The starting design is a 116-residue nanobody (VHH) set against Group-specific protein from Bacillales, whose sequence here may represent a single domain. Every structure and binding outcome below comes from prediction, and none has been measured.

Target: MFDPTIFENLKVGFENYVYDLDNLSKEVEVVDRQDILDMAVMERKFSITFHLSLLEAVKAEIVLKSSVKDLAAEILESPDGKPGCSLFIYFYKQVHQVEEECKTIQALVEKIWDQEKKPIQTLSFVHDQKPVVFENRIEVSFNRQINEEQMGDIPELIDYVLHTLEQLHKV

Starting nanobody: EVQLVESGGGLVQAGGSLRLFCAASGFTVSKYTMAWLRQAPGKRREWVALILPDGSLIYADSVKDRFTISRDNAKNTVSLQMNSLKPEDTAIYFCARKRFPEVDLWGQGTQVTVSS

Here is the predicted structure of the unmutated complex.
Amino acid sequence: MFDPTIFENLKVGFENYVYDLDNLSKEVEVVDRQDILDMAVMERKFSITFHLSLLEAVKAEIVLKSSVKDLAAEILESPDGKPGCSLFIYFYKQVHQVEEECKTIQALVEKIWDQEKKPIQTLSFVHDQKPVVFENRIEVSFNRQINEEQMGDIPELIDYVLHTLEQLHKV
Amino acid sequence: EVQLVESGGGLVQAGGSLRLFCAASGFTVSKYTMAWLRQAPGKRREWVALILPDGSLIYADSVKDRFTISRDNAKNTVSLQMNSLKPEDTAIYFCARKRFPEVDLWGQGTQVTVSS
């Protein structure tokens, strides 16, 4: 019976590094964590949400997903398969001047992350709330999955996230 | 032809300094994330320093405050100033063009050896 370790090892790597930033260096404050198994589609999801210490206006969420296909690839140990997990980075920021702020955010996030997939901004608001405030969810995604070969890249990824939080706070 | 050529490696005493250079051809360094990575014997390659297109600098914790990455857009070069060198810094250093998590262009590497 094979234990799907890629997801678990990556999850622990992210958890340990982010919690060290919270508990040891006090650089961030963790505000949410999820570890979900969707039995209907056999998808596993981990997420951890945090903001820079004392700067709660902008939050970052790191999301790791493992699908049925990913689990099957790992269990079968195919020589040609590269089992992995899908990685997503979300940022949450309220915006007031939508056109101006979203344009600035788009250029900023594109320059920092430089991914083939461009960041996607999804705006939401509460109907009849006054004044109208838009919640902007900014998605950074990658044109590949990650696996245990990227365990050593977790600190670098988090530094991109911290840098993005710093820059988004100034918008 | 797109390429990166490193120079400046060598042997240096612990506590000393060394400056690495990376000359790029076939593309403009300021339009990409440029990086220095290193690989010590028996260890995995690790990133050391990044310079993003917006000019922002990101350093690995192990080299923060000792190493400085810089870019000369007129010469299309990237440099790594390494100060307060330790034996643990002994490695082959690579200049790279990077798009997280992958390197899409590598230099050949230059050896840095720090003696105690």
């Amino acid at each position: 019976m094979f234990d799907p370790t890629i997801f678990e090892n990556l999850k622990v790597g992210f958890e340990n590094y982010v919690y060290d930033l919270d508990n040891l260096s006090k650089e961030v404050e963790v505000v949410d964590r999820q570890d979900i198994l969707d039995m209907a589609v056999m998808e596993r999801k981990f997420s951890i949400t945090f903001h820079l210490s004392l700067l709660e206006a902008v939050k970052a969420e790191i999301v790791l997903k493992s699908s049925v296909k990913d689990l099957a690839a790992e269990i079968l140990e195919s020589p040609d398969g590269k089992p992995g997990c899908s990685l997503f980075i979300y940022f949450y920021k309220q915006v007031h001047q939508v056109e101006e702020e979203c344009k600035t955010i788009q250029a900023l996030v594109e320059k920092i992350w430089d991914q083939e997939k461009k960041p996607i901004q999804t705006l939401s608001f509460v109907h009849d709330q006054k004044p109208v405030v838009f919640e902007n969810r900014i998605e950074v995604s990658f044109n590949r999955q990650i696996n245990e070969e990227q365990m050593g890249d977790i600190p670098e990824l988090i530094d991109y996230v911290l840098h993005t939080l710093e820059q988004l706070h100034k918008v | 032809e797109v390429q990166l050529v490193e120079s400046g490696g060598g042997l240096v005493q612990a506590g000393g300094s060394l400056r690495l250079f990376c000359a790029a051809s076939g593309f403009t360094v300021s339009k990409y994330t440029m990086a220095w990575l290193r690989q010590a014997p028996g260890k995995r390659r690790e990133w050391v320093a990044l310079i993003l297109p917006d000019g922002s600098l990101i350093y690995a914790d192990s080299v923060k405050d000792r190493f400085t990455i810089s870019r000369d857009n007129a010469k299309n070069t990237v440099s790594l100033q390494m100060n307060s060198l330790k034996p643990e810094d002994t490695a082959i250093y690579f200049c790279a063009r990077k798009r997280f998590p992958e390197v899409d262009l590598w230099g050949q590497g230059t050896q840095v050896t720090v003696s105690s």

Residues are numbered sequentially along each chain, not by an antibody scheme. The nanobody's CDR3 places F100 among target F142, D153, E156, L157 and Y160. Around it, binder K98, R99 and E102 form salt bridges with target E116, in the case of R99, and with E156 and R144 for the other two. CDR2 lies across helical residues of the target, including K111, I112, D159, Y160 and H163, while framework W47 rests on target E156.

## Step 1: D54T and R99L

Substituting D54T and R99L together reduces predicted binding. In CDR3, leucine still touches target D114 but loses arginine's hydrogen bond to that backbone and its salt bridge to E116. The nanobody shifts, and CDR2 position 54 leaves target K111 for D159 and H163. The lost polar contacts may matter, though the two substitutions cannot be separated.

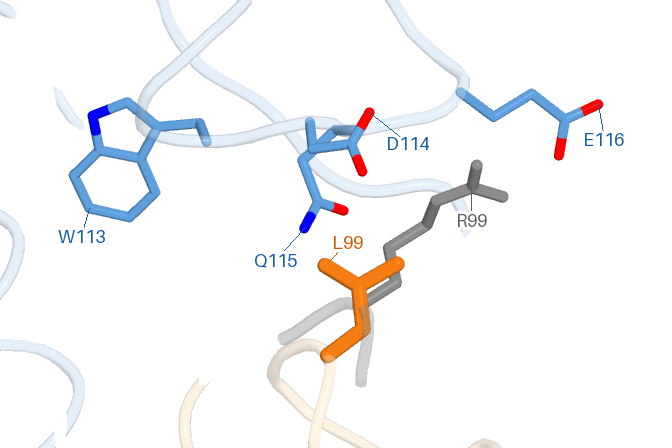
R99L beside target W113, D114, Q115 and E116, with the old side chain gray, the new one orange and target residues blue. In every panel, a dashed line is a polar contact in that particular model; some don't hold up in repeat predictions, and the text doesn't count them.

## Step 2: R99G

With R99G alone, the nanobody is predicted to bind much more weakly, and no reliable pose emerges. Glycine removes the side chain that reached target D114, Q115 and E116, and may also loosen CDR3. The starting design remains the baseline.

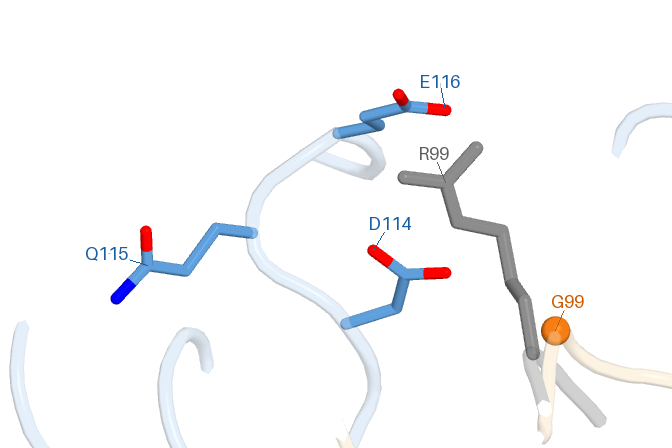
R99G near target D114, Q115 and E116.

## Step 3: L52W

L52W, in CDR2, improves predicted binding. Leucine touches only target I112, whereas tryptophan spans I112, Y160 and H163. Its broad ring probably suits this patch of aliphatic and aromatic side chains, enough to outweigh the contacts lost between binder D54 and target K111 and between binder S56 and target H163. The new baseline carries W52.

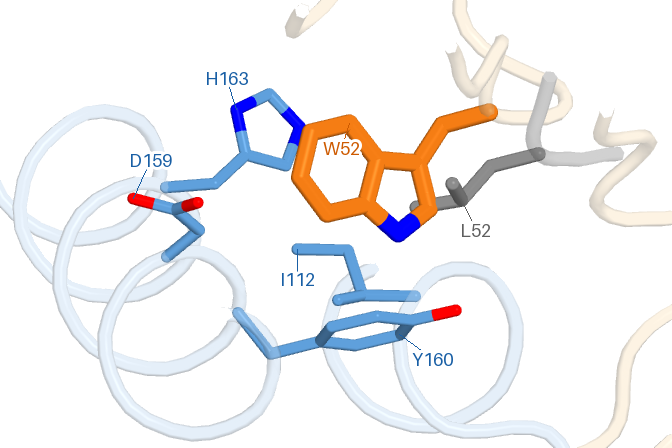
L52W with target I112, D159, Y160 and H163.

## Step 4: T33I and E102L

Pairing T33I with E102L reduces predicted binding. CDR1 position 33 only grazes the target around K111, I112 and Y160 with either side chain. In CDR3, L102 lies against target R144 but cannot keep glutamate's salt bridge, which seems the likelier cost.

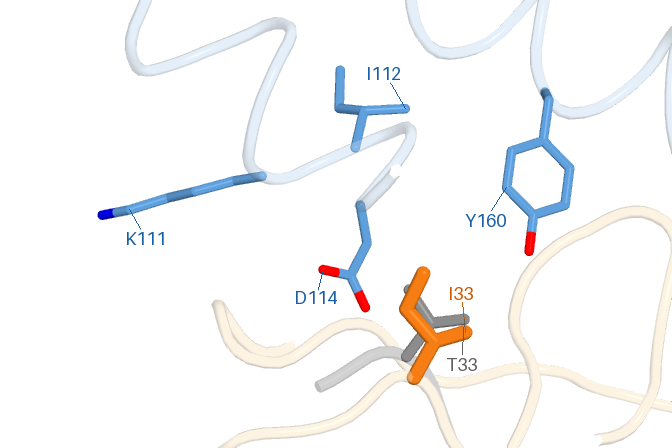
T33I near target K111, I112, D114 and Y160.

## Step 5: R99N

The R99N variant is predicted to bind more weakly. In the current baseline, R99 hydrogen-bonds to the backbone of target D114 and pairs with its charge. Asparagine, shorter and neutral, hardly reaches that loop, suggesting that length, charge or both are useful here.

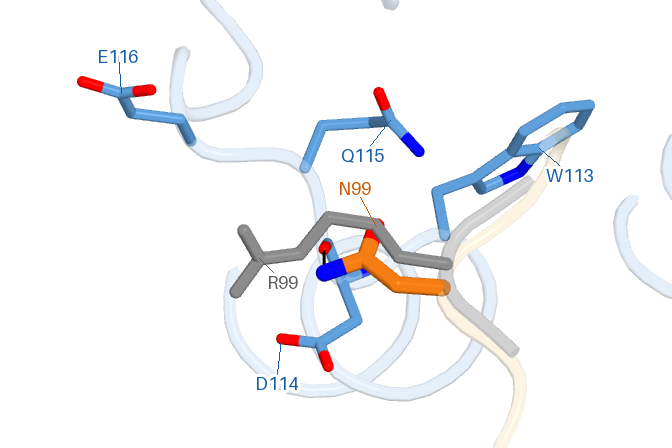
R99N beside target W113, D114, Q115 and E116.

## Step 6: Y32R and L50I

When Y32R and L50I are combined, predicted binding is greatly reduced. In CDR1, R32 gains a salt bridge to target D114, which tyrosine only brushes. In CDR2, position 50 trades its contact with target Y160 for one with E156. Losing that hydrophobic packing may contribute, but the contacts do not readily explain so large a drop.

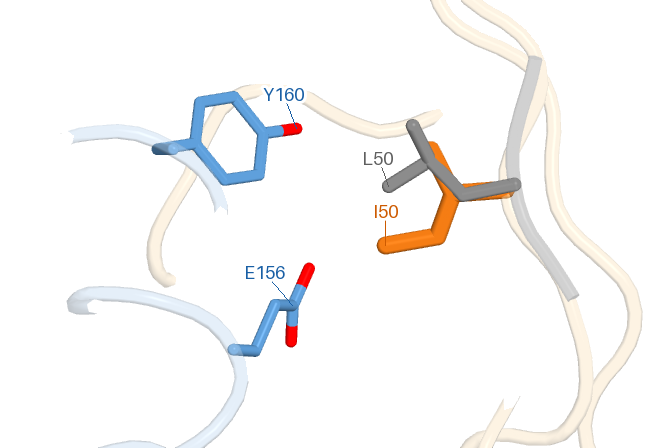
L50I with target E156 and Y160.

## Step 7: D54R

D54R sharply reduces predicted binding. The baseline's aspartate hydrogen-bonds to target H163, while the variant cannot be placed with confidence. A long, positive side chain may be hard to accommodate here, especially near the like charge of target K111.

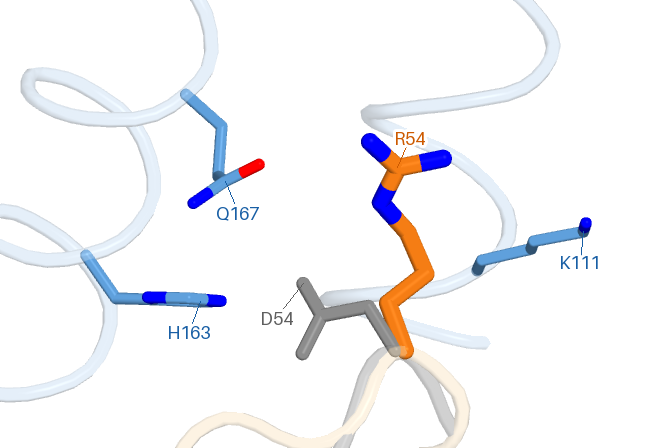
D54R laid onto the baseline pose, with target K111, H163 and Q167.

## Step 8: F100L

After F100L, predicted binding is reduced. Leucine keeps the backbone hydrogen bond to target Q115 and the contacts with L157 and Y160, but no longer reaches F142, D153 or E156. Binder P101 picks up target R144 and I146, apparently without making up for the surface that the aromatic ring covers.

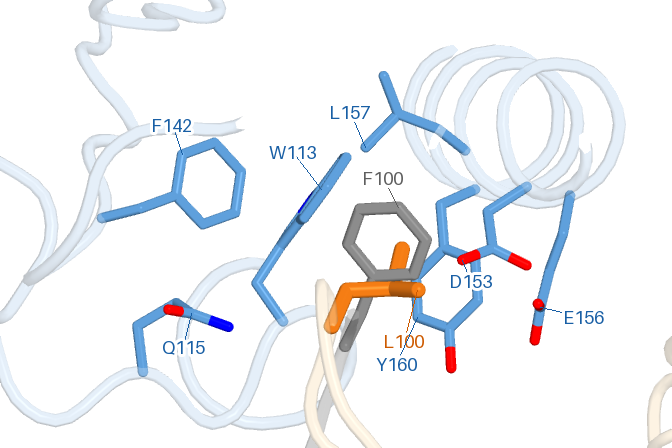
F100L among target W113, Q115, F142, D153, E156, L157 and Y160.

## Step 9: R99H

A nanobody carrying R99H is predicted to bind more weakly than the baseline. Histidine preserves both the packing against target D114 and the hydrogen bond to its backbone, but the salt bridge is gone. Since histidine is mostly neutral, this hints that positive charge matters at position 99.

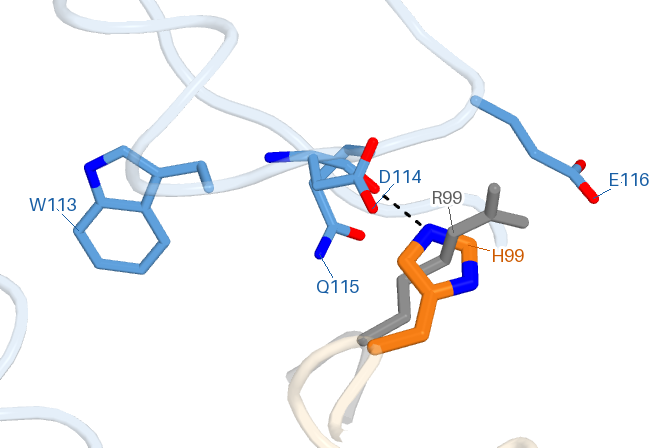
R99H next to target W113, D114, Q115 and E116.

## Step 10: L50G and D54L

Together, L50G and D54L greatly reduce predicted binding and leave no dependable pose. Glycine removes the side chain resting on target Y160, and leucine cannot reproduce aspartate's hydrogen bond to target H163. Either CDR2 change, or both, could be responsible.

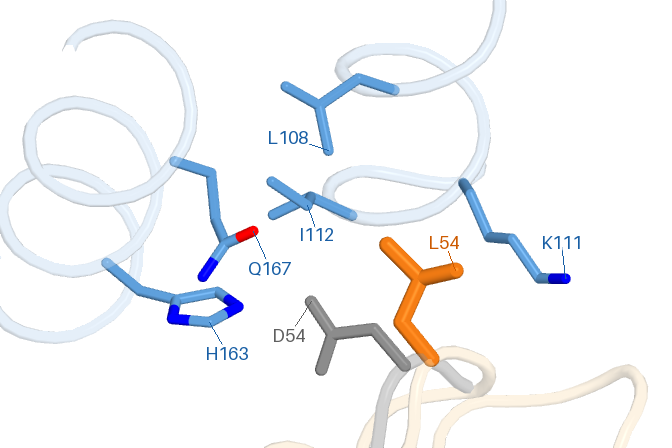
D54L near target L108, K111, I112, H163 and Q167.

## Step 11: T33R and W52L

With T33R and the reversion W52L, the design is predicted to bind far more weakly. R33 adds hydrogen bonds to target Y160 and the backbones of K111 and I112. However, L52 retains only target I112, and binder D54 loses its bond to target H163. Step 3 suggests that giving up tryptophan is part of the cost, and confining a charged arginine at the interface may add to it.

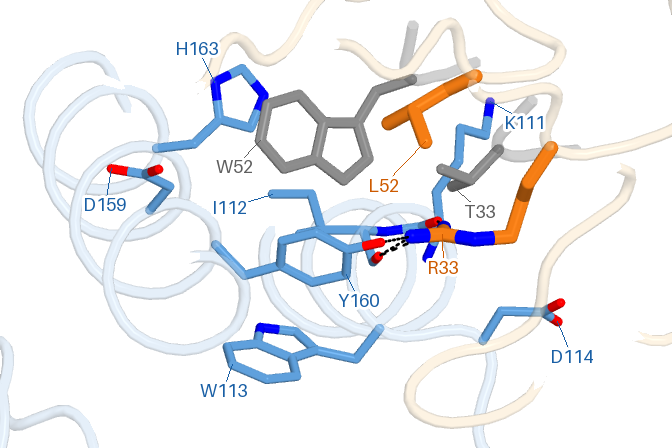
T33R and W52L with target K111, I112, W113, D114, D159, Y160 and H163.

## Step 12: P101T

P101T leaves predicted binding greatly reduced and the pose uncertain. In the baseline this proline only skims target D153, so direct contacts do not explain the result. Its rigid ring may instead shape CDR3 and position the neighboring F100 and E102.

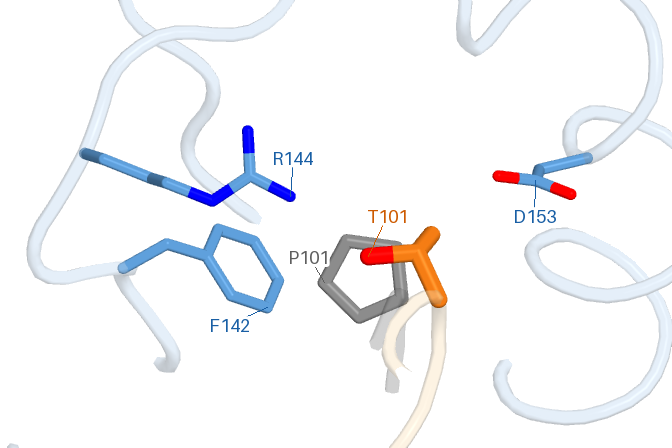
P101T near target F142, R144 and D153.

## Step 13: W52L and P101L

Combining W52L with P101L strongly reduces predicted binding, and no convincing complex results. The variant lacks both the ring that covers target I112, Y160 and H163 and the CDR3 proline. The outcome fits a structural role for proline without isolating it.

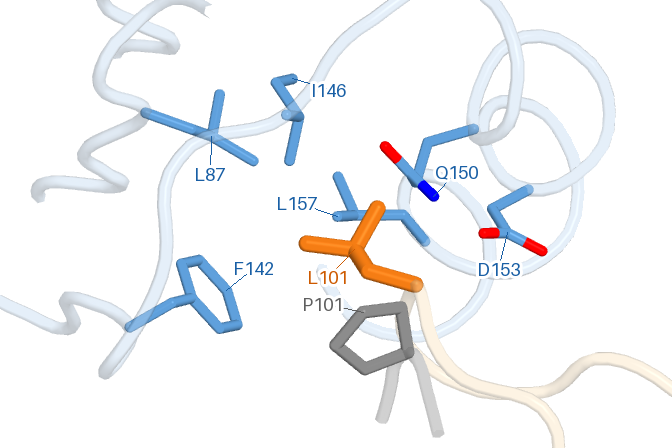
P101L among target L87, F142, I146, Q150, D153 and L157.

## Step 14: W52L and F100L

The double substitution W52L and F100L gives a nanobody predicted to bind much more weakly, with no trustworthy placement. Both original rings touch target Y160. Leucine is already less favorable at each position separately, and replacing both probably strips too much from the hydrophobic center of the interface.

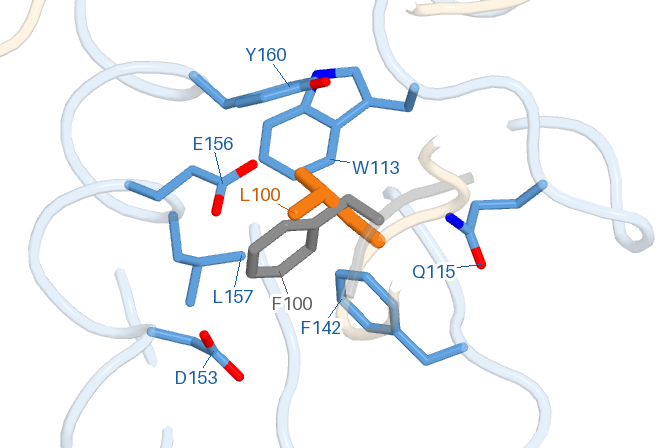
F100L with target W113, Q115, F142, D153, E156, L157 and Y160.

## Step 15: R99K and F100Y

With R99K and F100Y, the nanobody is predicted to bind more tightly. Y100 keeps phenylalanine's contacts apart from target D153, and adds packing against target W113 and a hydrogen bond between their backbones. That bond does not involve the tyrosine hydroxyl, so the loop may simply settle more snugly.

K99 stays positive and touches target D114, though without arginine's salt bridge or hydrogen bond. Framework R44 also gains a hydrogen bond to the backbone of target E149. Neither substitution can take the credit alone, and both join W52 in the baseline.

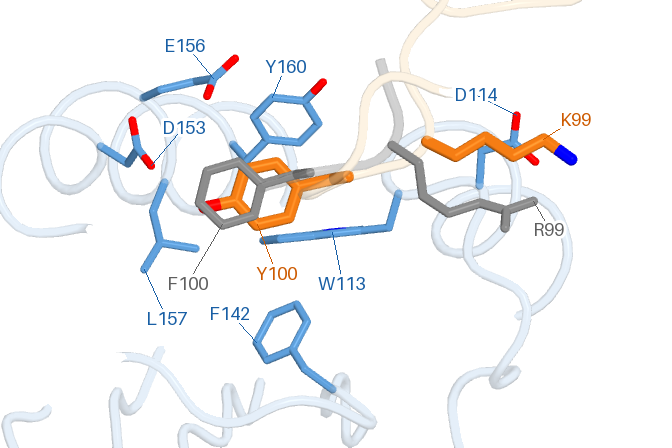
F100Y and R99K with target W113, D114, F142, D153, E156, L157 and Y160.

## Step 16: S56P and E102L

Adding S56P and E102L greatly reduces predicted binding, and the pose becomes unreliable. S56 makes only glancing contact with target H163 and Q167, but proline could distort CDR2. L102 again removes the charge that pairs with target R144. Neither substitution is kept.

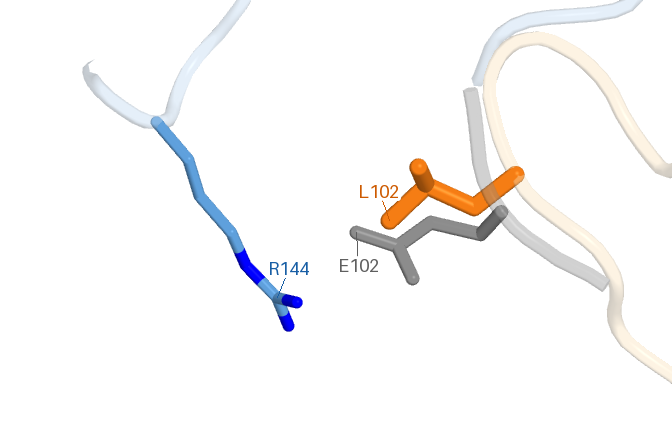
E102L laid onto the baseline pose, with target R144.

## The resulting design

The best design comes from step 15 and carries L52W, R99K and F100Y. It is predicted to bind much more tightly than the starting nanobody, with a confidently modelled interface.

Final nanobody: EVQLVESGGGLVQAGGSLRLFCAASGFTVSKYTMAWLRQAPGKRREWVALIWPDGSLIYADSVKDRFTISRDNAKNTVSLQMNSLKPEDTAIYFCARKKYPEVDLWGQGTQVTVSS

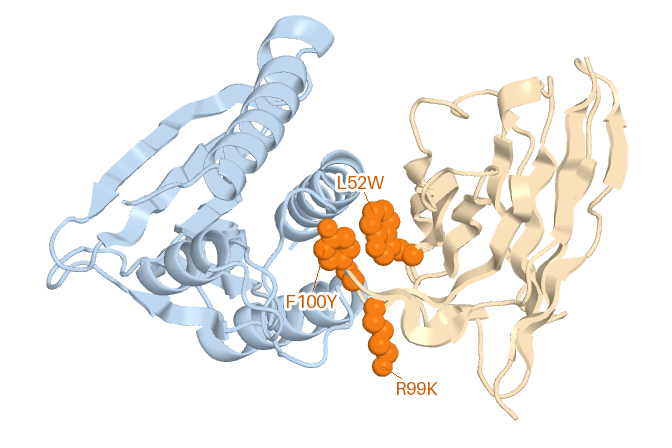
The whole complex, with the target pale blue, the nanobody pale orange and side chains that differ from the start as orange spheres.

The predictions favor aromatic side chains at binder positions 52 and 100, both meeting target Y160. Tryptophan at 52 also covers target I112 and H163, while the ring at 100 reaches F142 and L157. Leucine does less well at either site. At position 99, a long, positive side chain beside target D114 appears preferable to glycine, asparagine or histidine, and the best combination tried is K99 with Y100.

Around this center, the favored design keeps L50 against target Y160, D54 hydrogen-bonded to target H163, and K98 and E102 paired with target E156 and R144, respectively. The evidence for L50 and E102 comes only from paired substitutions, and K98 is never varied. The predictions argue against shrinking the aromatic residues, putting arginine at 54, or replacing P101, which seems to matter despite scarcely touching the target.